# Minibinder designs against a Spirochaetota pyridoxamine 5'-phosphate oxidase N-terminal domain-containing protein

Target sequence: MDKYAVLNEVRSLIDEVKFGVLATVDADGYPHQRWMSPVLLPRFPGSLFCVTSEKFGKIAQLEKNPQVSWIFQSMGLDRVATVQGRVEIVRDPMLAAEVQEAIGPRLRVFWKYAEDPSKLVVLETTIEEYQFFAPLKSINEYVKAKAVSYES

Starting binder: SKKKKRTLTIIFTAKSGKELVIEADESYIPMFRIQAEAHGFDLDFDKDITLKLTKSKKKKLNAMADNMLGLNLADFFGEDFEVTDEDERLN

The predicted pose of the binder on its target:
């Protein structure tokens, strides 16, 4: 299977379904999972981005245990993608603003009276490995992201 | 109507009167319905939803917001989230 075709199928599925489950590991080694709504930015094809709240212990858990897993499923369950990678807080303010603008059409979180800005934090998952499963098309592929060129 | 782009609105309110607004497109409704039901809330997604952060509800509402959006209501509301009903009742 062409490794670039696999990556494109994963990216296409993520854009289609809009929701995935993010799995993280706490300090005691227990997994935690929640739905998240990530976005893809064309100029960062090896990453996916989402927002979360800053203050609760999730950020501290990610700083200690940055390895994460995502799963995405089509509504008919005929396509499934998994992504494994590392999550970091986006510290570049220009990139963070770009991500927040990309997320905004789908989801806005704000104070009604607009006196204070929202306290959302942008997270970047850098993709290290991914899988794409489409059994009706006889596709079951597992690819390491370092085997994929992003330069052209 | 079906041609009108529909936005789901959920408002979390604290006793102080602070209101956190979540606006999402209608594609979020199936997942939000499942998460609300899983946390014991029977919400009407045909209209704007207002949810008060009472002592009895705030932990479940925070878990719901975390599960469906990765949001921490305690982070947003700060002291307004930490005030107990015991403190509120005595005041």
């Amino acid at each position: 299977m062409d490794k670039y075709a696999v990556l494109n199928e994963v990216r296409s599925l993520i854009d289609e379904v809009k929701f995935g489950v993010l799995a993280t590991v706490d300090a005691d080694g227990y997994p935690h999972q929640r739905w998240m709504s990530p976005v893809l930015l064309p100029r960062f094809p090896g990453s996916l981005f989402c927002v979360t709240s800053e203050k609760f212990g999730k950020i501290a858990q990610l700083e200690k245990n940055p390895q994460v897993s995502w799963i995405f499923q089509s509504m008919g369950l005929d396509r499934v993608a998994t992504v494994q990678g590392r999550v970091e807080i986006v510290r570049d303010p220009m990139l963070a603003a770009e991500v927040q603008e990309a997320i905004g059409p789908r989801l806005r979180v704000f104070w009604k009276y607009a006196e204070d800005p929202s306290k959302l934090v942008v997270l970047e998952t850098t993709i290290e490995e991914y899988q794409f499963f489409a059994p009706l098309k006889s596709i079951n592929e597992y690819v390491k992201a370092k085997a994929v060129s992003y330069e052209s | 109507s079906k041609k009108k782009k529909r936005t789901l609105t959920i408002i979390f309110t604290a006793k102080s009167g602070k209101e956190l607004v979540i606006e999402a497109d209608e594609s979020y409704i199936p997942m939000f319905r499942i998460q609300a039901e899983a946390h014991g809330f029977d919400l009407d997604f045909d209209k704007d939803i207002t949810l008060k952060l009472t002592k009895s509800k705030k932990k479940k509402l925070n878990a719901m917001a975390d599960n469906m959006l990765g949001l921490n209501l305690a982070d947003f509301f700060g002291e307004d989230f930490e005030v107990t009903d015991e403190d509120e009742r005595l005041n």

All structures and outcomes here come from a prediction model, and real binding may differ.

## 1. L69I and F77L

Binder L69, in helix 2, rests against target L107, and F77, in helix 3, against target W111. Replacing them with isoleucine and leucine is predicted to diminish binding, so the starting design remains the parent sequence.

The model cannot place this mutant with confidence. Both side chains stay hydrophobic, which suggests that shape matters, though either the shifted branch point or the lost ring could be responsible.

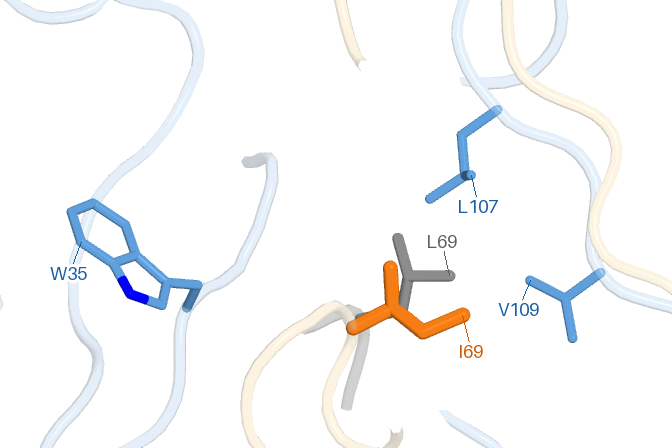
Binder L69I near target W35, L107 and V109, with the old side chain in gray, the new one in orange and target residues in blue. Here and below, any dashes link polar atoms that lie close in one sampled model; the description keeps to bonds found in a majority of the models.

## 2. A65M

A65, in the binder's helix 2, has no lasting contact with the target. The methionine mutant is expected to be a stronger binder and becomes the parent sequence.

M65 makes no consistent contact either. Elsewhere, binder I22 now meets target V109, while packing is lost from binder Y28, M31 and F76 to target S37, F19 and S118, respectively. These shifts do not clearly explain the gain; methionine may act through the binder's own packing.

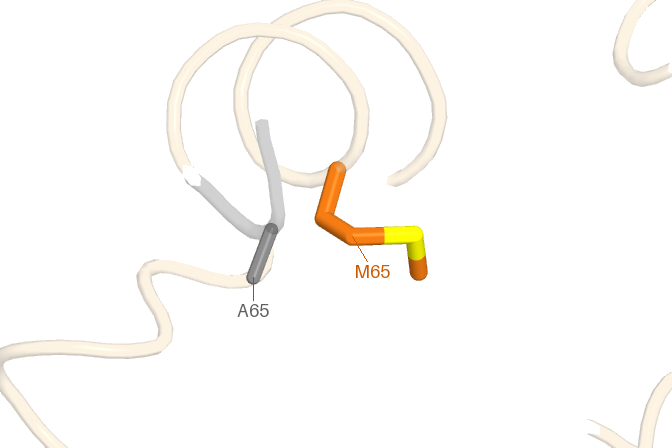
Binder A65M, with no target residue near enough to show.

## 3. V21L

V21, in the binder's strand 2, pairs its backbone with target F110 and lays its side chain against F110 and K112. With leucine here, the design is much less likely to bind, by the model, and valine stays.

No reliable complex emerges. Valine's β-branched side chain favors a strand conformation, so the longer leucine may weaken the pairing or fit poorly between the two target side chains.

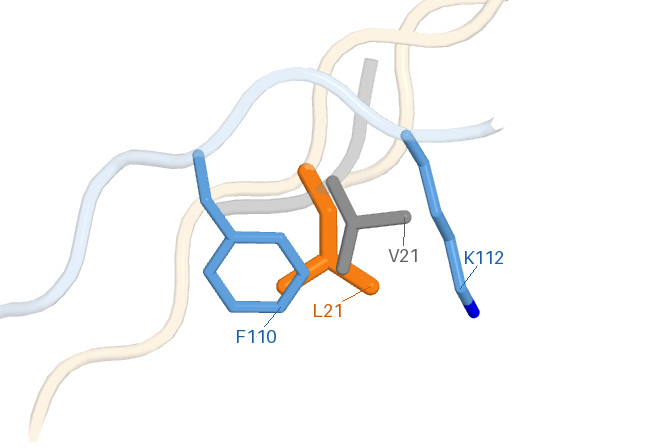
Binder V21L beside target F110 and K112.

## 4. D66P and D75H

Binder D66, in helix 2, only grazes target R34, W35 and K58. D75, in helix 3, hydrogen-bonds to target S53 and lies against S53 and K55. The proline and histidine mutant is predicted to bind far more weakly and is set aside.

Its position on the target is uncertain. Proline could distort helix 2 right beside N67, whose backbone bonds to the target, while histidine removes a compact, acidic hydrogen-bond acceptor near a target lysine. Either could account for the loss.

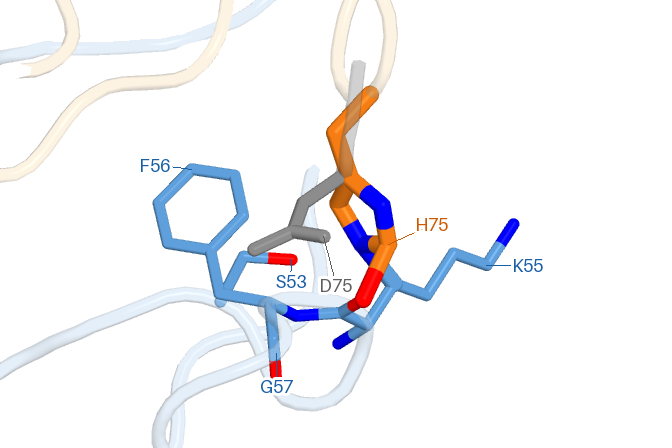
Binder D75H near target S53, K55, F56 and G57.

## 5. E23Q and Q35E

Binder E23, in strand 2, forms a backbone hydrogen bond and a salt bridge with target R108, and touches F110. Binder Q35, in helix 1, has no persistent contact in the parent sequence. Exchanging acid and amide at these positions is predicted to boost binding greatly, and both substitutions are carried forward.

Q23 gives up the salt bridge but keeps the other contacts. E35 lies against target W35 and hydrogen-bonds to it, plausibly through the indole NH. Binder M31 and F76 also regain target F19 and S118. The new bond is an appealing explanation, although neither substitution is tested alone.

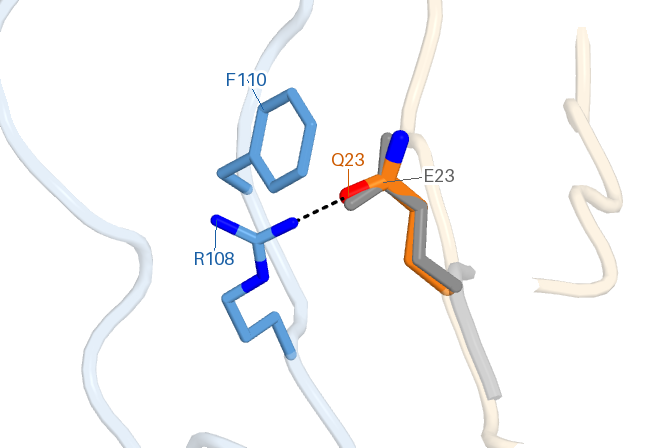
Binder E23Q beside target R108 and F110.

## 6. E35K

Binder E35 touches target W35 and hydrogen-bonds to it. Reversing its charge with lysine gives what is expected to be a much weaker binder, so the parent sequence keeps glutamate.

The model finds no dependable binding arrangement. Lysine cannot accept a hydrogen bond from tryptophan, and its charge may be unwelcome on this basic face of the target. This supports a real role for glutamate in the modelled interface.

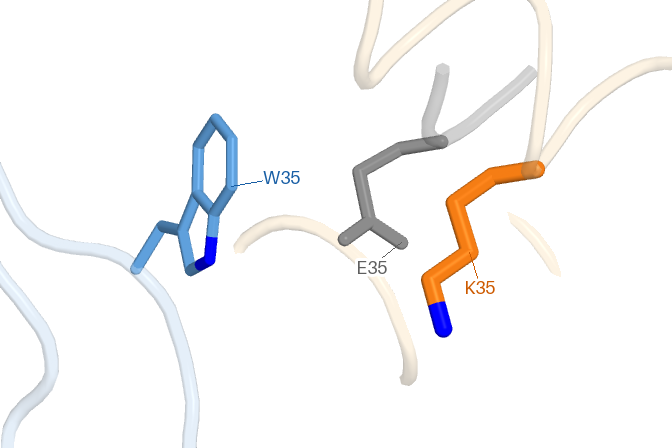
Binder E35K next to target W35.

## 7. L20K

L20, in the binder's strand 2, sits against target V109 and W111. Lysine here is predicted to diminish binding sharply and is not kept.

K20 touches target F110 and W111 but misses V109. Binder Y28 gains target L107, yet I22 loses V109, F76 loses W111, and N72 loses its backbone bond to S53. A charged group probably disrupts the hydrophobic cluster that strand 2 and helix 3 share with the target.

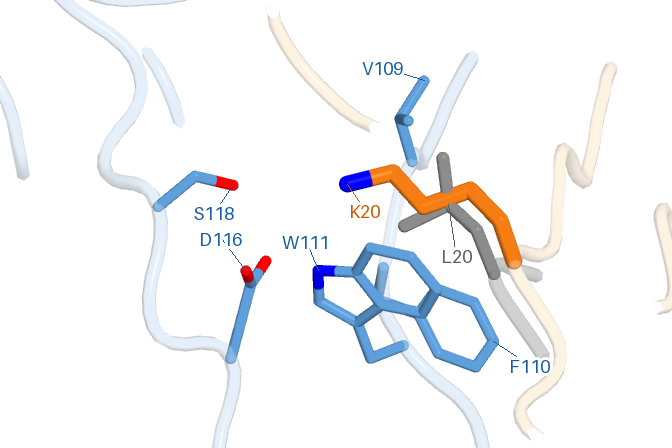
Binder L20K among target V109, F110, W111, D116 and S118.

## 8. L20T and M31W

Binder L20 covers target V109 and W111, while M31, in helix 1, contacts target F19 and W35. The model makes the threonine and tryptophan mutant far less likely to bind, leaving the parent sequence unchanged.

No convincing complex is predicted. Threonine is smaller and more polar than leucine, and, like lysine, may serve the hydrophobic patch poorly. A rigid tryptophan could also crowd the aromatic residues that methionine flexibly fits against. The two effects cannot be separated.

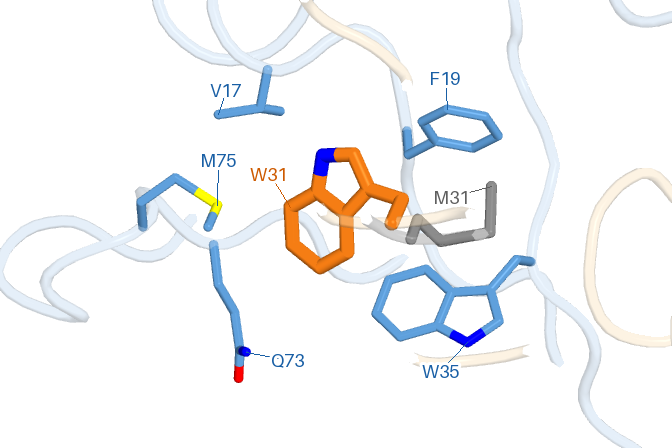
Binder M31W near target V17, F19, W35, Q73 and M75.

## 9. E19D and D25G

These binder residues lie toward opposite ends of strand 2. E19 has a backbone bond and a salt bridge to target K112 and touches K112 and Y113; D25 pairs its backbone with target R106. With aspartate at 19 and glycine at 25, the design is predicted to bind more weakly, and neither substitution is retained.

Both backbone bonds survive, but D19 loses the salt bridge and Y113, apparently for lack of reach. Glycine may also loosen the strand's end.

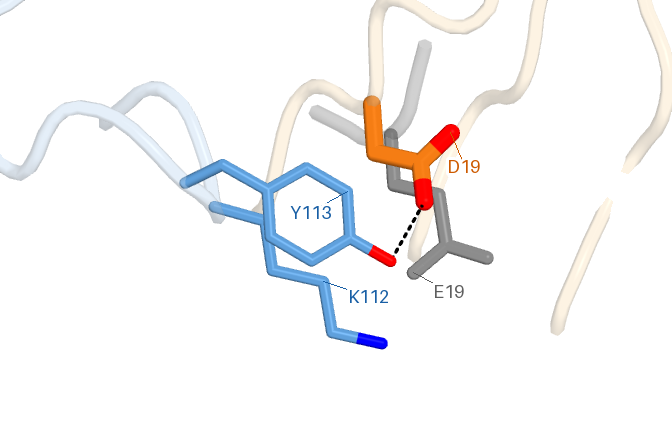
Binder E19D beside target K112 and Y113.

## 10. Q23M

Binder Q23 pairs with the backbone of target R108 and leans on F110. Methionine leaves predicted binding about the same, and glutamine stays in the parent sequence.

M23 makes the same contacts. The position seems to need backbone pairing and some side-chain length against the phenyl ring, with little dependence on the amide.

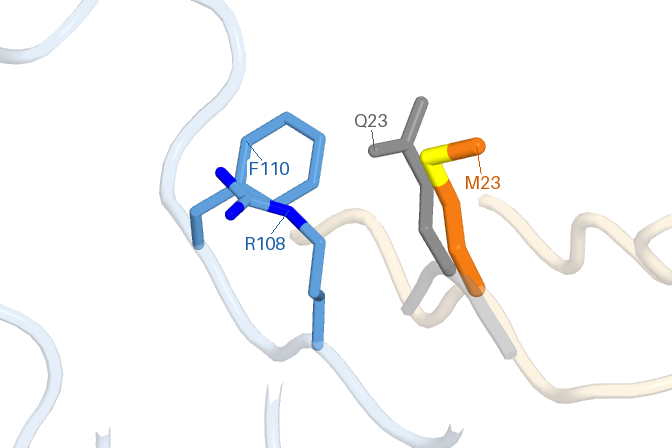
Binder Q23M alongside target R108 and F110.

## 11. K18M

Binder K18, in strand 2, lies against target W111. The methionine mutant is expected to be a far weaker binder and is dropped.

The model cannot settle on a placement for it. Methionine offers a similar hydrocarbon reach, so the missing charge may matter, perhaps through a cation–π interaction with the indole or through the binder's own fold. The packing contact alone does not explain so large a loss.

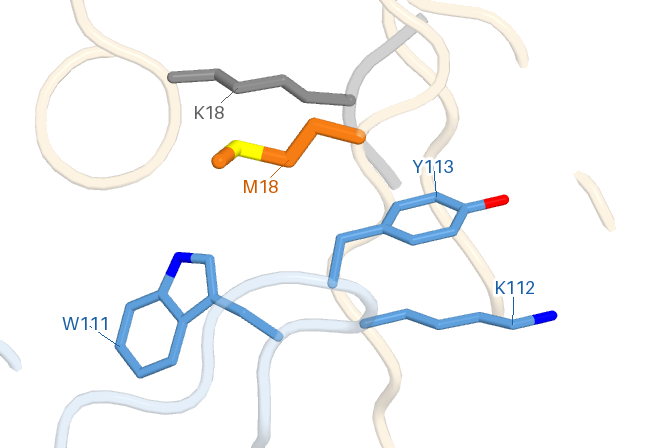
Binder K18M near target W111, K112 and Y113.

## 12. Q23E and N67W

Binder Q23 contacts target R108 and F110, and N67, in helix 2, shares a backbone hydrogen bond with target W35. Restoring glutamate at 23 while placing tryptophan at 67 is predicted to diminish binding severely, so the parent sequence stands.

E23 recovers the R108 salt bridge. W67 keeps its backbone bond and adds packing on target Q33 and R34. However, the binder's following loop loses its hold: G70 and L71 on target T52, and N72 on S53. The bulky ring may displace this loop, though the return to glutamate could also contribute.

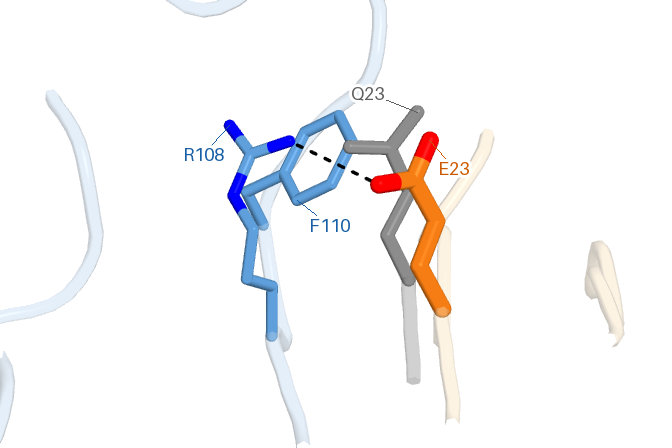
Binder Q23E with target R108 and F110.

## 13. D66E

Binder D66, in helix 2, now only brushes target R34 and F56. Lengthened to glutamate, it yields a mutant predicted to bind more tightly, which becomes the parent sequence.

E66 rests against target F56, and binder F76 gains contact with target K119. The extra methylene probably helps reach the ring, and glutamate generally suits a helix better than aspartate does.

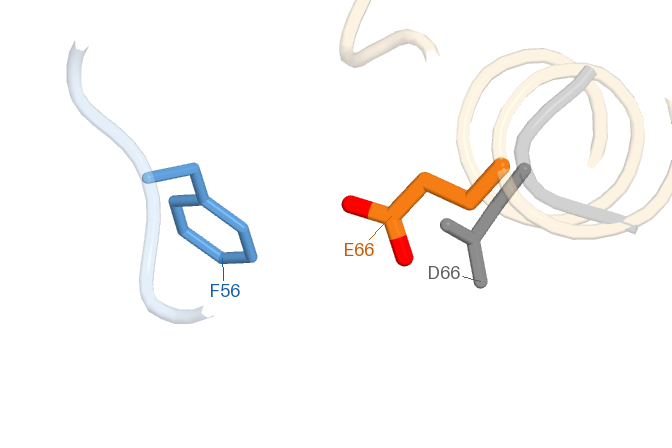
Binder D66E next to target F56.

## 14. E19Q and Y28W

Binder E19 pairs and forms a salt bridge with target K112, also touching Y113. Y28, in helix 1, rests on target F19 and hydrogen-bonds to S37 and R106. The glutamine and tryptophan mutant is much less likely to bind, by the model, and is not taken further.

Q19 retains backbone pairing and packing with K112 but loses the salt bridge and Y113. W28 touches F19 and S37 and bonds to the R106 backbone, but lacks the S37 hydrogen bond. Binder E35 and G70 also lose their bonds to target W35. The larger ring may shift helix 1, compounding the loss of charge at 19.

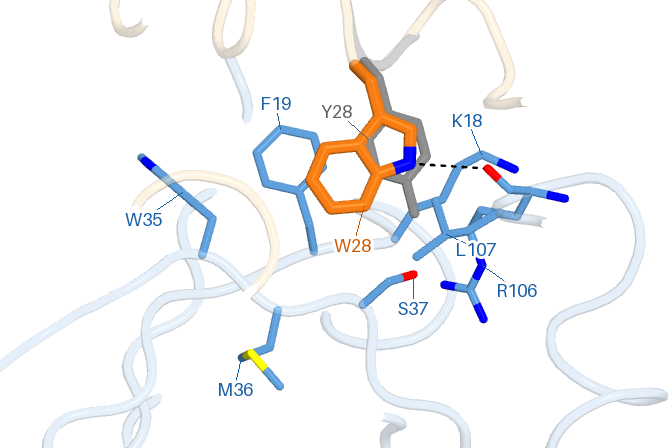
Binder Y28W amid target F19, W35, S37, R106 and L107.

## 15. I22A

I22, in the binder's strand 2, contacts target V109. Trimming it to alanine is expected to make a weaker binder, so isoleucine is retained.

A22 only skims target R108 and V109. Binder E66 gains a salt bridge to target K58 and L71 reaches S53, but these evidently do not compensate for what is probably a gap in the hydrophobic packing.

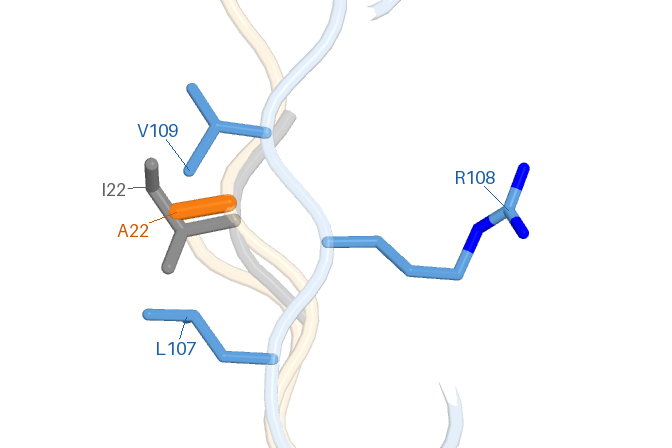
Binder I22A facing target L107, R108 and V109.

## 16. L69F and L71F

Binder L69 touches target L107, and L71, in the loop after helix 2, touches target T52. With phenylalanine at both positions, the mutant is predicted to bind more weakly, and the leucines stay.

F69 keeps L107, while F71 spreads across target T52, S53, L107, V109 and L120. Yet hydrogen bonds disappear from binder Y28 to target S37, from G70 to W35, and from D75 to the K55 backbone. The added bulk may push polar partners apart.

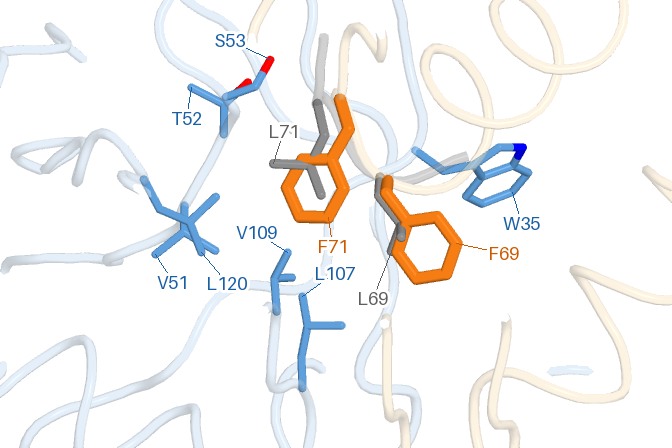
Binder L69F and L71F near target W35, T52, S53, L107, V109 and L120.

## The resulting design

The best design overall carries E23Q, Q35E, A65M and D66E. It has a confidently modelled interface and is predicted to bind far more tightly than the starting binder.

Final sequence: SKKKKRTLTIIFTAKSGKELVIQADESYIPMFRIEAEAHGFDLDFDKDITLKLTKSKKKKLNAMMENMLGLNLADFFGEDFEVTDEDERLN

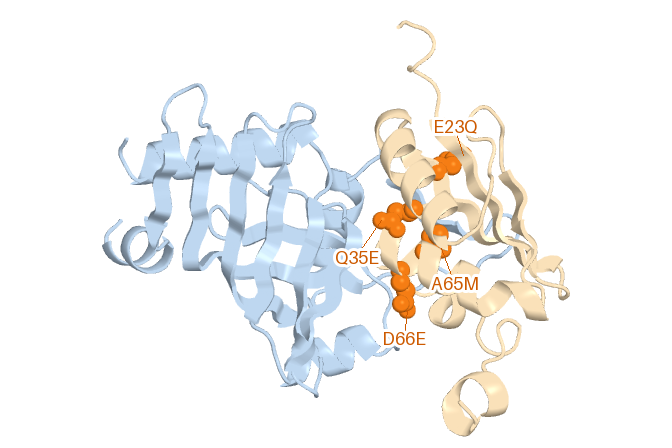
The whole final complex, with the target in pale blue, the binder in pale orange and side chains that differ from the start as orange spheres.

## What this target wants from a binder

The predictions favor a binder strand whose backbone pairs with target R106, R108, F110 and K112. Along it, they favor lysine at 18 against target W111, valine at 21, and full-sized aliphatic residues at 20 and 22 over target V109. Glutamate at 19 also seems preferred, though it is only changed alongside other positions. Glutamine and methionine serve equally at 23, without a salt bridge.

On binder helix 1, the favored arrangement places Y28 and M31 against target F19, with an acceptor, E35, at target W35. Helix 2 benefits from methionine at 65 and from glutamate at 66, which reaches target F56. Binder G70 through D75 hold the target's T52–K58 segment, while F76 and F77 cover target W111.

The predictions argue against lysine at binder positions 20 and 35, leucine at 21, methionine at 18 and alanine at 22. They also disfavor, on evidence from paired substitutions only, proline in helix 2 and larger aromatics at 28, 31, 67, 69 and 71. Extra packing does not appear to pay when it costs the existing hydrogen bonds.